A tyrosine sits among the hydrophobic side chains of a long helix in this target, a cAMP-binding domain of the CRP or protein kinase regulatory subunit type from an FCB group bacterium. The starting design, a 63-residue minibinder with three helices, was modelled against that helix and the neighboring strands and loops.

Target sequence: MYQVLKESFQEHVSLTDEQWEMCKKKFRPKRMLKRQFLLQEGDVCRELAFVEKGSLYSYSVDSKGNQHVIRFAFEGWWMANLQSFFTRKPTNLNIEVLEDSELLVLDSKNHEKLLEEIPAYERYHRIILQNAYVALQQRVENALGLTAEEKYNRLIEQNPEFMNRVPLNLVASYLGISPETLSRVRGQFSS

Starting binder: MKPTELTRQIGIQLDEFSEVFMKIQEAAIDDGEDEDDVDEMLRALLGRPNSSEVVKKIRKLLS

A model of the two together, with the target as the first chain:
Amino acid sequence: MYQVLKESFQEHVSLTDEQWEMCKKKFRPKRMLKRQFLLQEGDVCRELAFVEKGSLYSYSVDSKGNQHVIRFAFEGWWMANLQSFFTRKPTNLNIEVLEDSELLVLDSKNHEKLLEEIPAYERYHRIILQNAYVALQQRVENALGLTAEEKYNRLIEQNPEFMNRVPLNLVASYLGISPETLSRVRGQFSS
Amino acid sequence: MKPTELTRQIGIQLDEFSEVFMKIQEAAIDDGEDEDDVDEMLRALLGRPNSSEVVKKIRKLLS
């Protein structure tokens, strides 16, 4: 536990051993089972989650009861509703455990302390969030300019295990295509 | 702006951007929104020129 978080920090910033121990002490390990909720619609997001093992996904539920996937988080990723976390307003999203997971959770009070007290911690999160924003912009560009076939190909190139870990209907929702279209496209690339 | 405040604002903006994108995709899949209208809404999300009609559609999705 903590090795993936430490590697994630080291990839982007330099922390002294003392600074690493200060960070580590603020996180709480949390084991969760598939289908449990880290966050439910109507609640306030009070913790950031970092994935040491397993996976999470976030989604909304429309008035017809259909799920609409926003994003996934695998090992090395963070997951939260940052609007809710920083503004204290209720979320309209759910965060659900996709695979049995070992998480490191961090409450808002401790996150704020680390941001203020450890400049490298603030720089780390700024880098992570900037990269996430750029990736999201690219995802919108792909939705505008790519066919269903190209979206699928791009996804499996960037994360080859994605299709083995995530149910088809959730992948289709994430790509913004129907499950029928995704099944057809996947059959074409498999043959 | 302080670095900590910038980090908070990036996070809030990221989630807002994600929500608008999701709503546009829902309109395309669930409501059968015209492909050209979906493309115009995606262009608006990226900050590209668009018509007032498209801006109204996005505002309805968010309401």

Every structure and binding change described here was computed, and none was measured. Each step was compared with the parent sequence, the best design up to that point, and its edits were carried forward only if they improved on it.

The first step, Gln25→Asn in binder helix 1, was predicted to reduce affinity. Gln25 had only grazed target Arg139, Tyr174, Leu175 and Gly176, and Asn25 held no lasting contact. Being one carbon shorter, the amide probably fell out of reach in this pose.

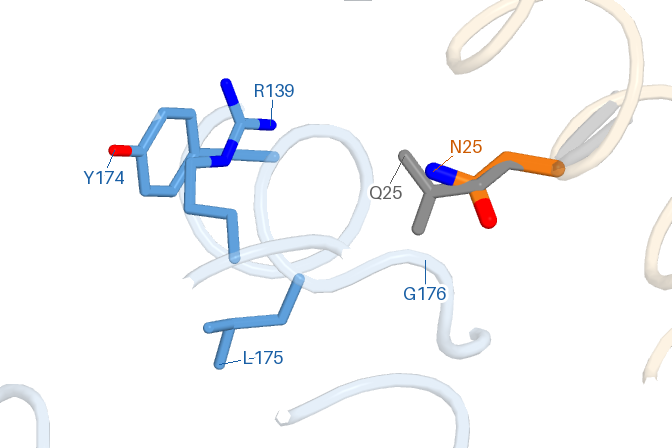
Gln25→Asn, with the old side chain in gray, the new one in orange, and target Arg139, Tyr174, Leu175 and Gly176 in blue. Dashes in these pictures mark polar contacts in a single prediction; the text follows the consensus of the predictions, so the two can differ.

With Glu16→His, Gln25→Asp and Leu42→Ile engineered in, the target was expected to find the binder a far looser partner. Glu16 and Gln25 had been marginal, whereas Leu42 in helix 2 had rested against target Val140, Ala143 and Leu144. A beta-branched isoleucine may fit that patch poorly, but the variant could not be placed reliably, and no single edit could be blamed.

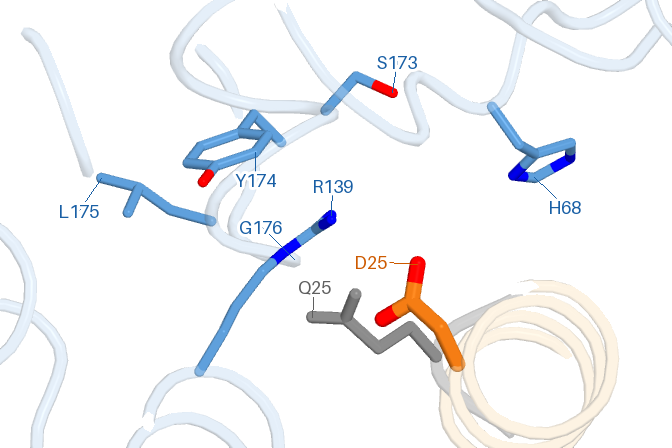
Gln25→Asp near target His68, Arg139, Tyr174 and Gly176.

When the binder took on Thr4→Ser, Phe21→Leu and Ile58→Phe, its predicted engagement was severely impaired. Thr4 had touched target Leu115 and Glu116, Phe21 had covered target Arg139, Val140 and Ala143, and Ile58 in helix 3 had no regular partner. Shrinking two interface side chains plausibly cost packing, though there was no trustworthy complex to confirm it.

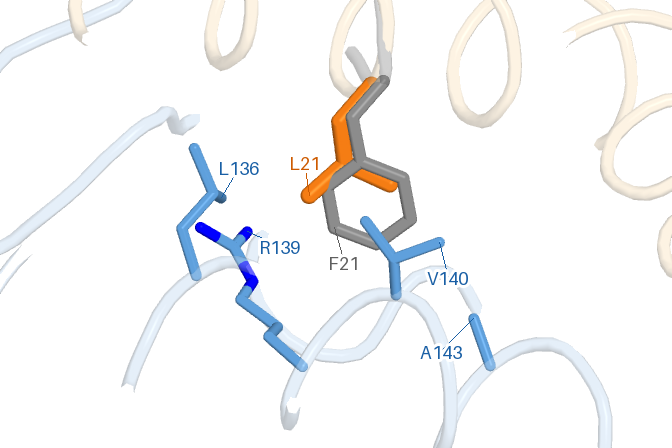
Phe21→Leu beside target Leu136, Arg139, Val140 and Ala143.

Pro49→Met made the design a far tighter binder in the model. The proline in helix 2 had made no steady contact. Met49 lay against target Tyr133, the tyrosine on the long helix, along with Leu136 and Gln137, and formed a backbone hydrogen bond with Tyr133. Binder Ile10 also reached Tyr133, Asn50 bonded to target Gln137, and Gln25 settled on target Gly176, while binder Leu14 and Phe17 gave up some packing.

A flexible hydrophobic side chain suits this surface, and removing proline may also have freed the backbone. This variant became the parent sequence.

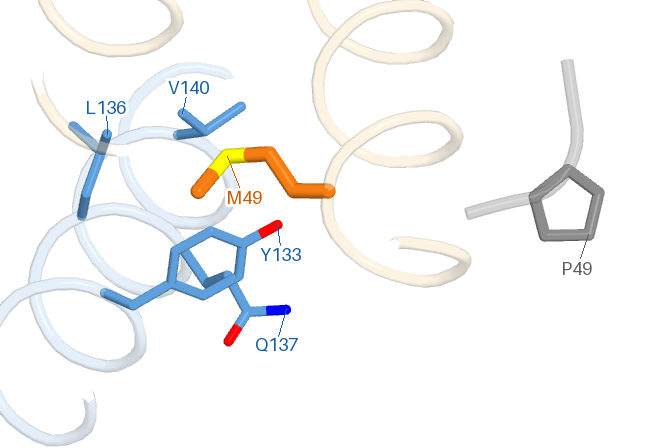
Pro49→Met, with the old binder laid onto the new pose, beside target Tyr133, Leu136, Gln137 and Val140.

Glu16→Gln was predicted to preserve affinity. Glu16 had no persistent partner in this parent, while the neutral amide leaned on target Gln83. That peripheral contact apparently added little, and the edit was dropped.

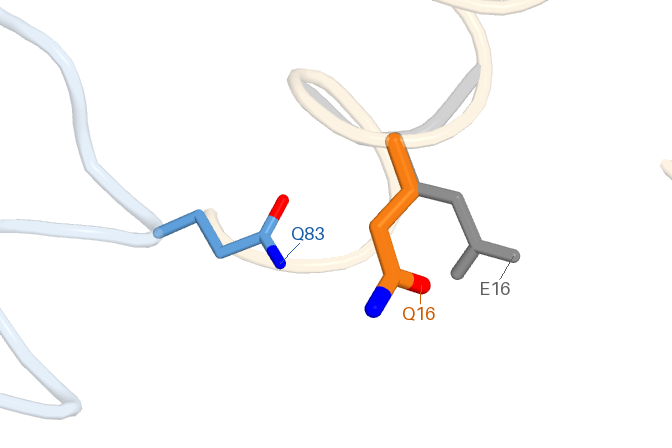
Glu16→Gln next to target Gln83.

With Leu14→Tyr, Glu26→Gln and Val55→Tyr built in, the target was expected to find the binder a tighter partner. Tyr14 kept leucine's contacts with target Ala132 and Leu136, added Tyr133 and Arg71, and hydrogen-bonded to that arginine. Binder Asp15 and Ser18 now engaged Arg71 too, through a salt bridge and a hydrogen bond respectively.

Gln26 stayed on target His68 while removing a negative charge near target Asp62. In helix 3, Tyr55 extended valine's contact with target Tyr133 to Val134. Broader packing and less repulsion could both have helped, but their shares were not separated. All three edits entered the parent sequence.

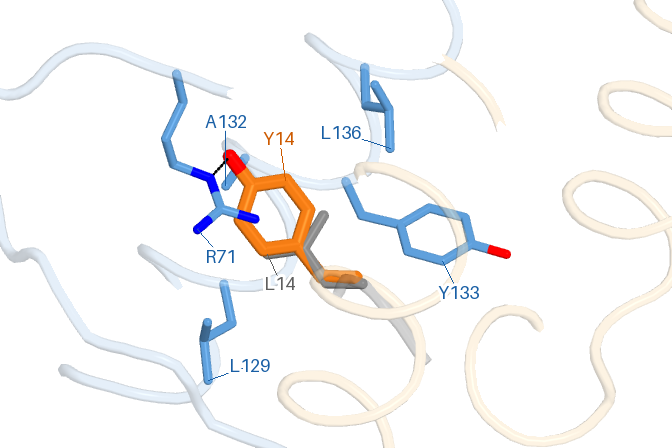
Leu14→Tyr among target Arg71, Ala132, Tyr133 and Leu136.

Taking on Tyr14→Leu, Gln26→Glu and Met49→Pro greatly impaired the binder's computed engagement. These reversions erased the polar network around target Arg71, returned a carboxylate to the vicinity of target Asp62, and removed the contacts of position 49. Given its earlier effect alone, losing methionine probably explained much of the decline.

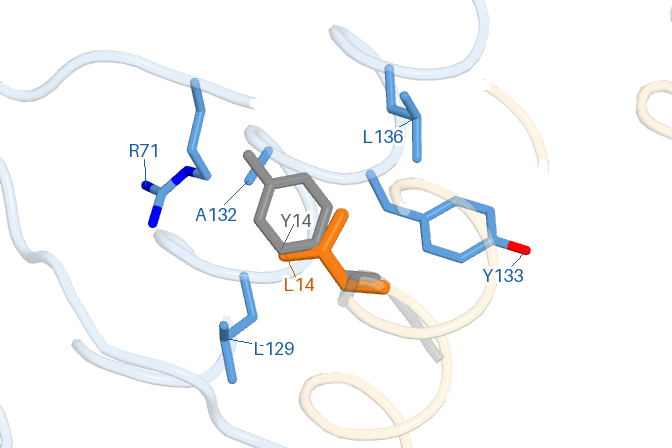
Tyr14→Leu among target Arg71, Ala132, Tyr133 and Leu136.

Gln13→Tyr, Phe21→Ile and Tyr55→Phe together gave a far looser binder in the prediction. Position 13 lost its faint touch on target Tyr133, Ile21 missed target Ala143, and Phe55 kept target Tyr133 but lost Val134. Binder Gln25 traded its bond to the backbone of target Gly176 for bonds to Arg139 and the Leu175 backbone. Thinner coverage of the long helix was a plausible cause, shared among the edits in unknown proportions.

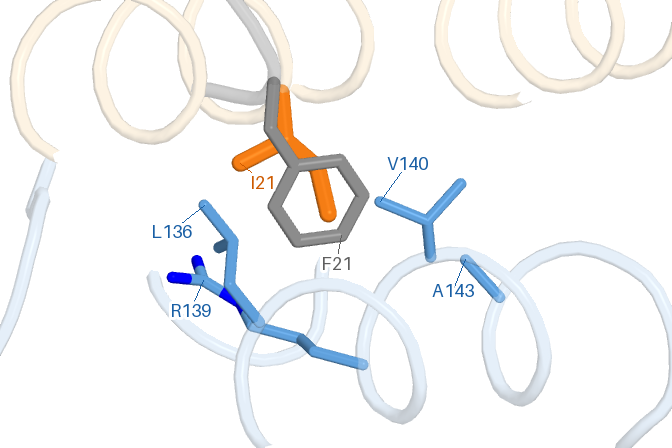
Phe21→Ile facing target Leu136, Arg139, Val140 and Ala143.

Gln25→Asn, tried on the current parent sequence, was predicted to leave affinity about the same. The amide's hydrogen bond moved from the backbone of target Gly176 to that of Tyr174, and packing against Gly176 survived. Unlike in the first step, asparagine found a partner, which suggested that the cost of shortening depended on how the binder sat. The parent kept Gln25.

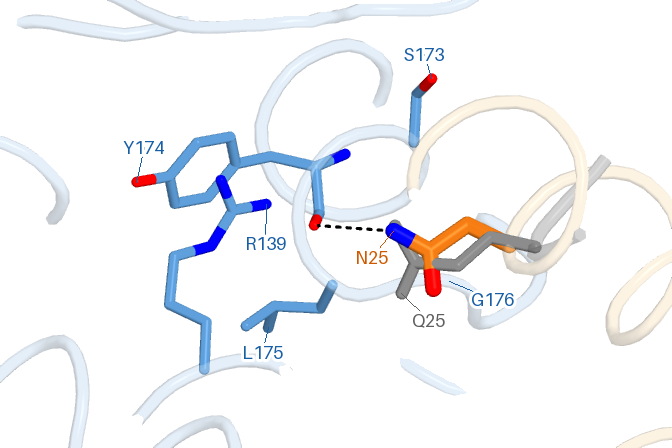
Gln25→Asn alongside target Arg139, Tyr174, Leu175 and Gly176.

With Ser18→Ala introduced, the target was expected to find an essentially unchanged partner. Alanine only brushed target Ile70 and Leu136, and target Arg71 lost both the serine's hydrogen bond and its salt bridge with binder Asp15. These bonds may have been worth little against competition from water, or alanine's preference for helices may have compensated.

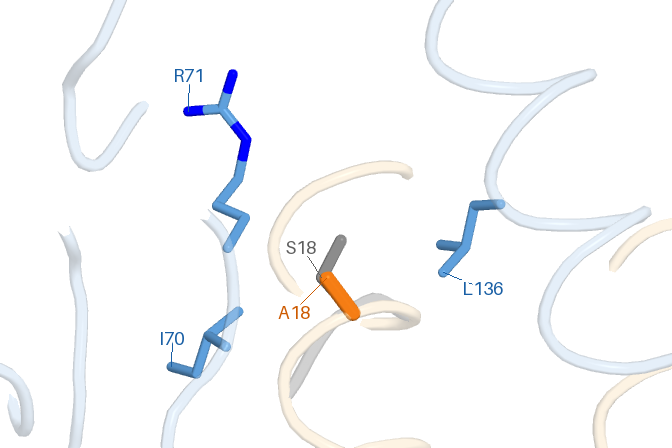
Ser18→Ala near target Ile70, Arg71 and Leu136.

When the binder took on Ile29→Val, its modelled engagement was preserved. The smaller side chain, late in helix 1, still reached target Gly176 and Ile177, so the extra carbon seemed unnecessary. The distant bond between binder Tyr14 and target Arg71 disappeared without an evident penalty.

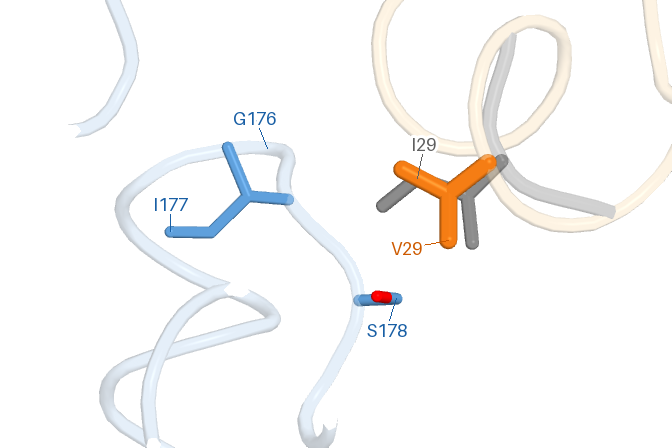
Ile29→Val beside target Gly176, Ile177 and Ser178.

Tyr14→Glu was computed to make the design a much looser binder. The ring had lain against target Arg71, Ala132, Tyr133 and Leu136, and the variant gave no dependable pose. Glutamate might look like a match for arginine, but it probably put a charge into a largely hydrophobic site that had accommodated both leucine and tyrosine.

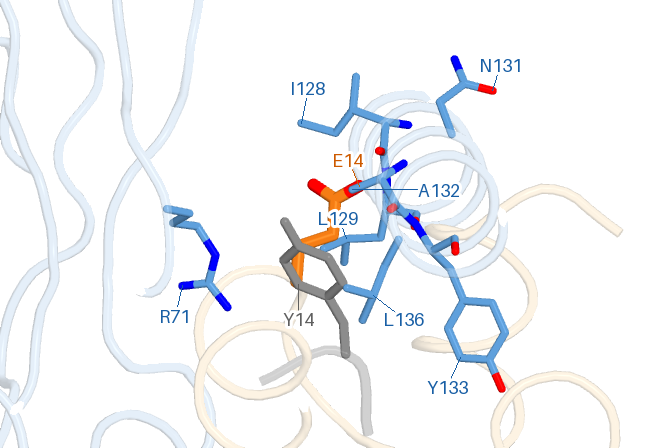
Tyr14→Glu, with the variant laid onto the earlier pose, near target Arg71, Ala132, Tyr133 and Leu136.

Gln13→Ala, Leu46→Phe and Met49→His were predicted to reduce affinity sharply. Gln13 had been peripheral, but Leu46 had fitted against target Gln137, Val140 and Glu141, next to the patch under Met49. Rigid rings may have suited this stretch less well than aliphatic chains, although without a credible pose the cause stayed unresolved.

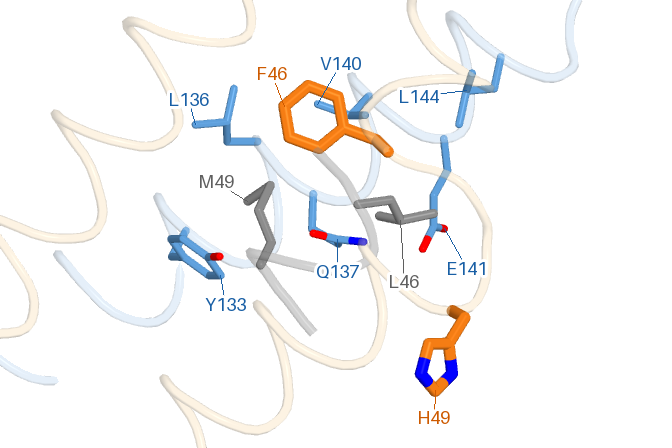
Leu46→Phe and Met49→His along target Tyr133, Leu136, Gln137, Val140 and Glu141.

With Glu19→Tyr engineered in, the binder was expected to be much the same partner for the target. Packing at this helix 1 position shifted from target Leu93 to Asn92. Binder Met22 gained target Ser60, while binder Thr4 lost packing against target Glu116. It looked like an even trade, and the parent sequence stood.

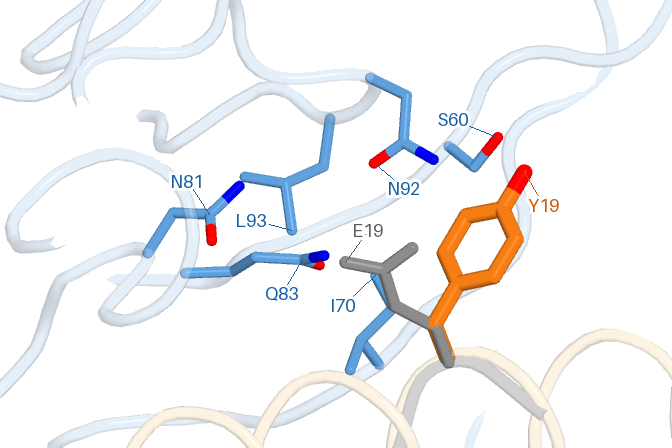
Glu19→Tyr near target Ser60, Gln83, Asn92 and Leu93.

Once the binder took on Gly11→Leu, Asp15→Trp and Ser18→Val, its predicted engagement was badly impaired. Asp15 had paired with target Arg71 and bonded to the backbone of Leu82 and Gln83, whereas Trp15 found no stable contact. Gly11 had been near target Leu82 and Leu129, yet Leu11 landed on Val140, and Val18 left Arg71 to skim Tyr133. Binder Pro3 and Thr4 lost contacts as well, suggesting that the combined bulk had displaced helix 1.

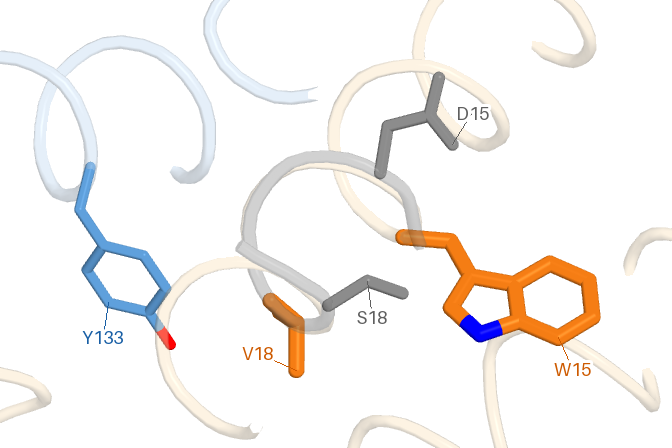
Asp15→Trp and Ser18→Val, with the old binder laid onto the new pose, near target Tyr133.

Phe17→Ala, Val20→Ala and Asp39→Arg left the modelled binder neither tighter nor looser. Ala17 gave up phenylalanine's contact with target Tyr133 and only grazed Leu136, while position 20 stayed off the interface. Arg39 in helix 2 remained against target Leu144 and added a bond to its backbone. Elsewhere, binder Tyr14 lost its bond to target Arg71, and binder Leu45 left target Val140. These effects may have been small or may have cancelled, and the edits were not kept.

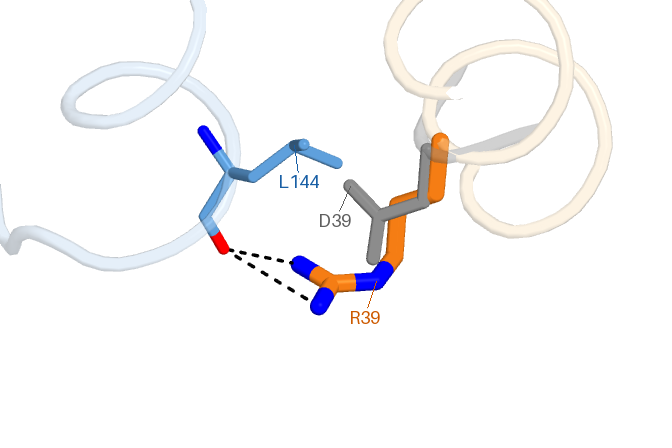
Asp39→Arg beside target Leu144.

The best design overall carried Leu14→Tyr, Glu26→Gln, Pro49→Met and Val55→Tyr. It was predicted to bind far better than the start, with a confidently modelled interface.

Final binder: MKPTELTRQIGIQYDEFSEVFMKIQQAAIDDGEDEDDVDEMLRALLGRMNSSEVYKKIRKLLS

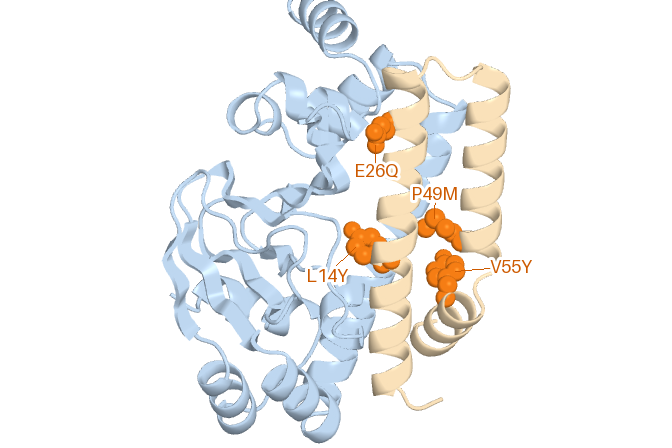
The final complex, with the target in pale blue, the binder in pale orange, and side chains that differ from the start as orange spheres.

For this target, the predictions favored hydrophobic coverage of the long helix, especially around Tyr133. The clearest support was for a flexible methionine at binder position 49. Tyrosines at 14 and 55, with a neutral glutamine at 26 near target Asp62, were favored as a group. Binder Phe21, Leu42 and Leu46 surrounded target Val140, and Asp15 held the backbone of target Leu82 and Gln83. Keeping that ring, those leucines and that short carboxylate looked prudent, although they were only ever changed alongside other edits.

The predictions tolerated the substitutions Gln16, Ala18, Tyr19 and Val29 in the binder, and individual hydrogen bonds to target Arg71 appeared dispensable. They disfavored a negative charge at binder position 14 and proline at 49, as well as combinations that shrank Phe21, put rings at 46 and 49, or crowded positions 11, 15 and 18.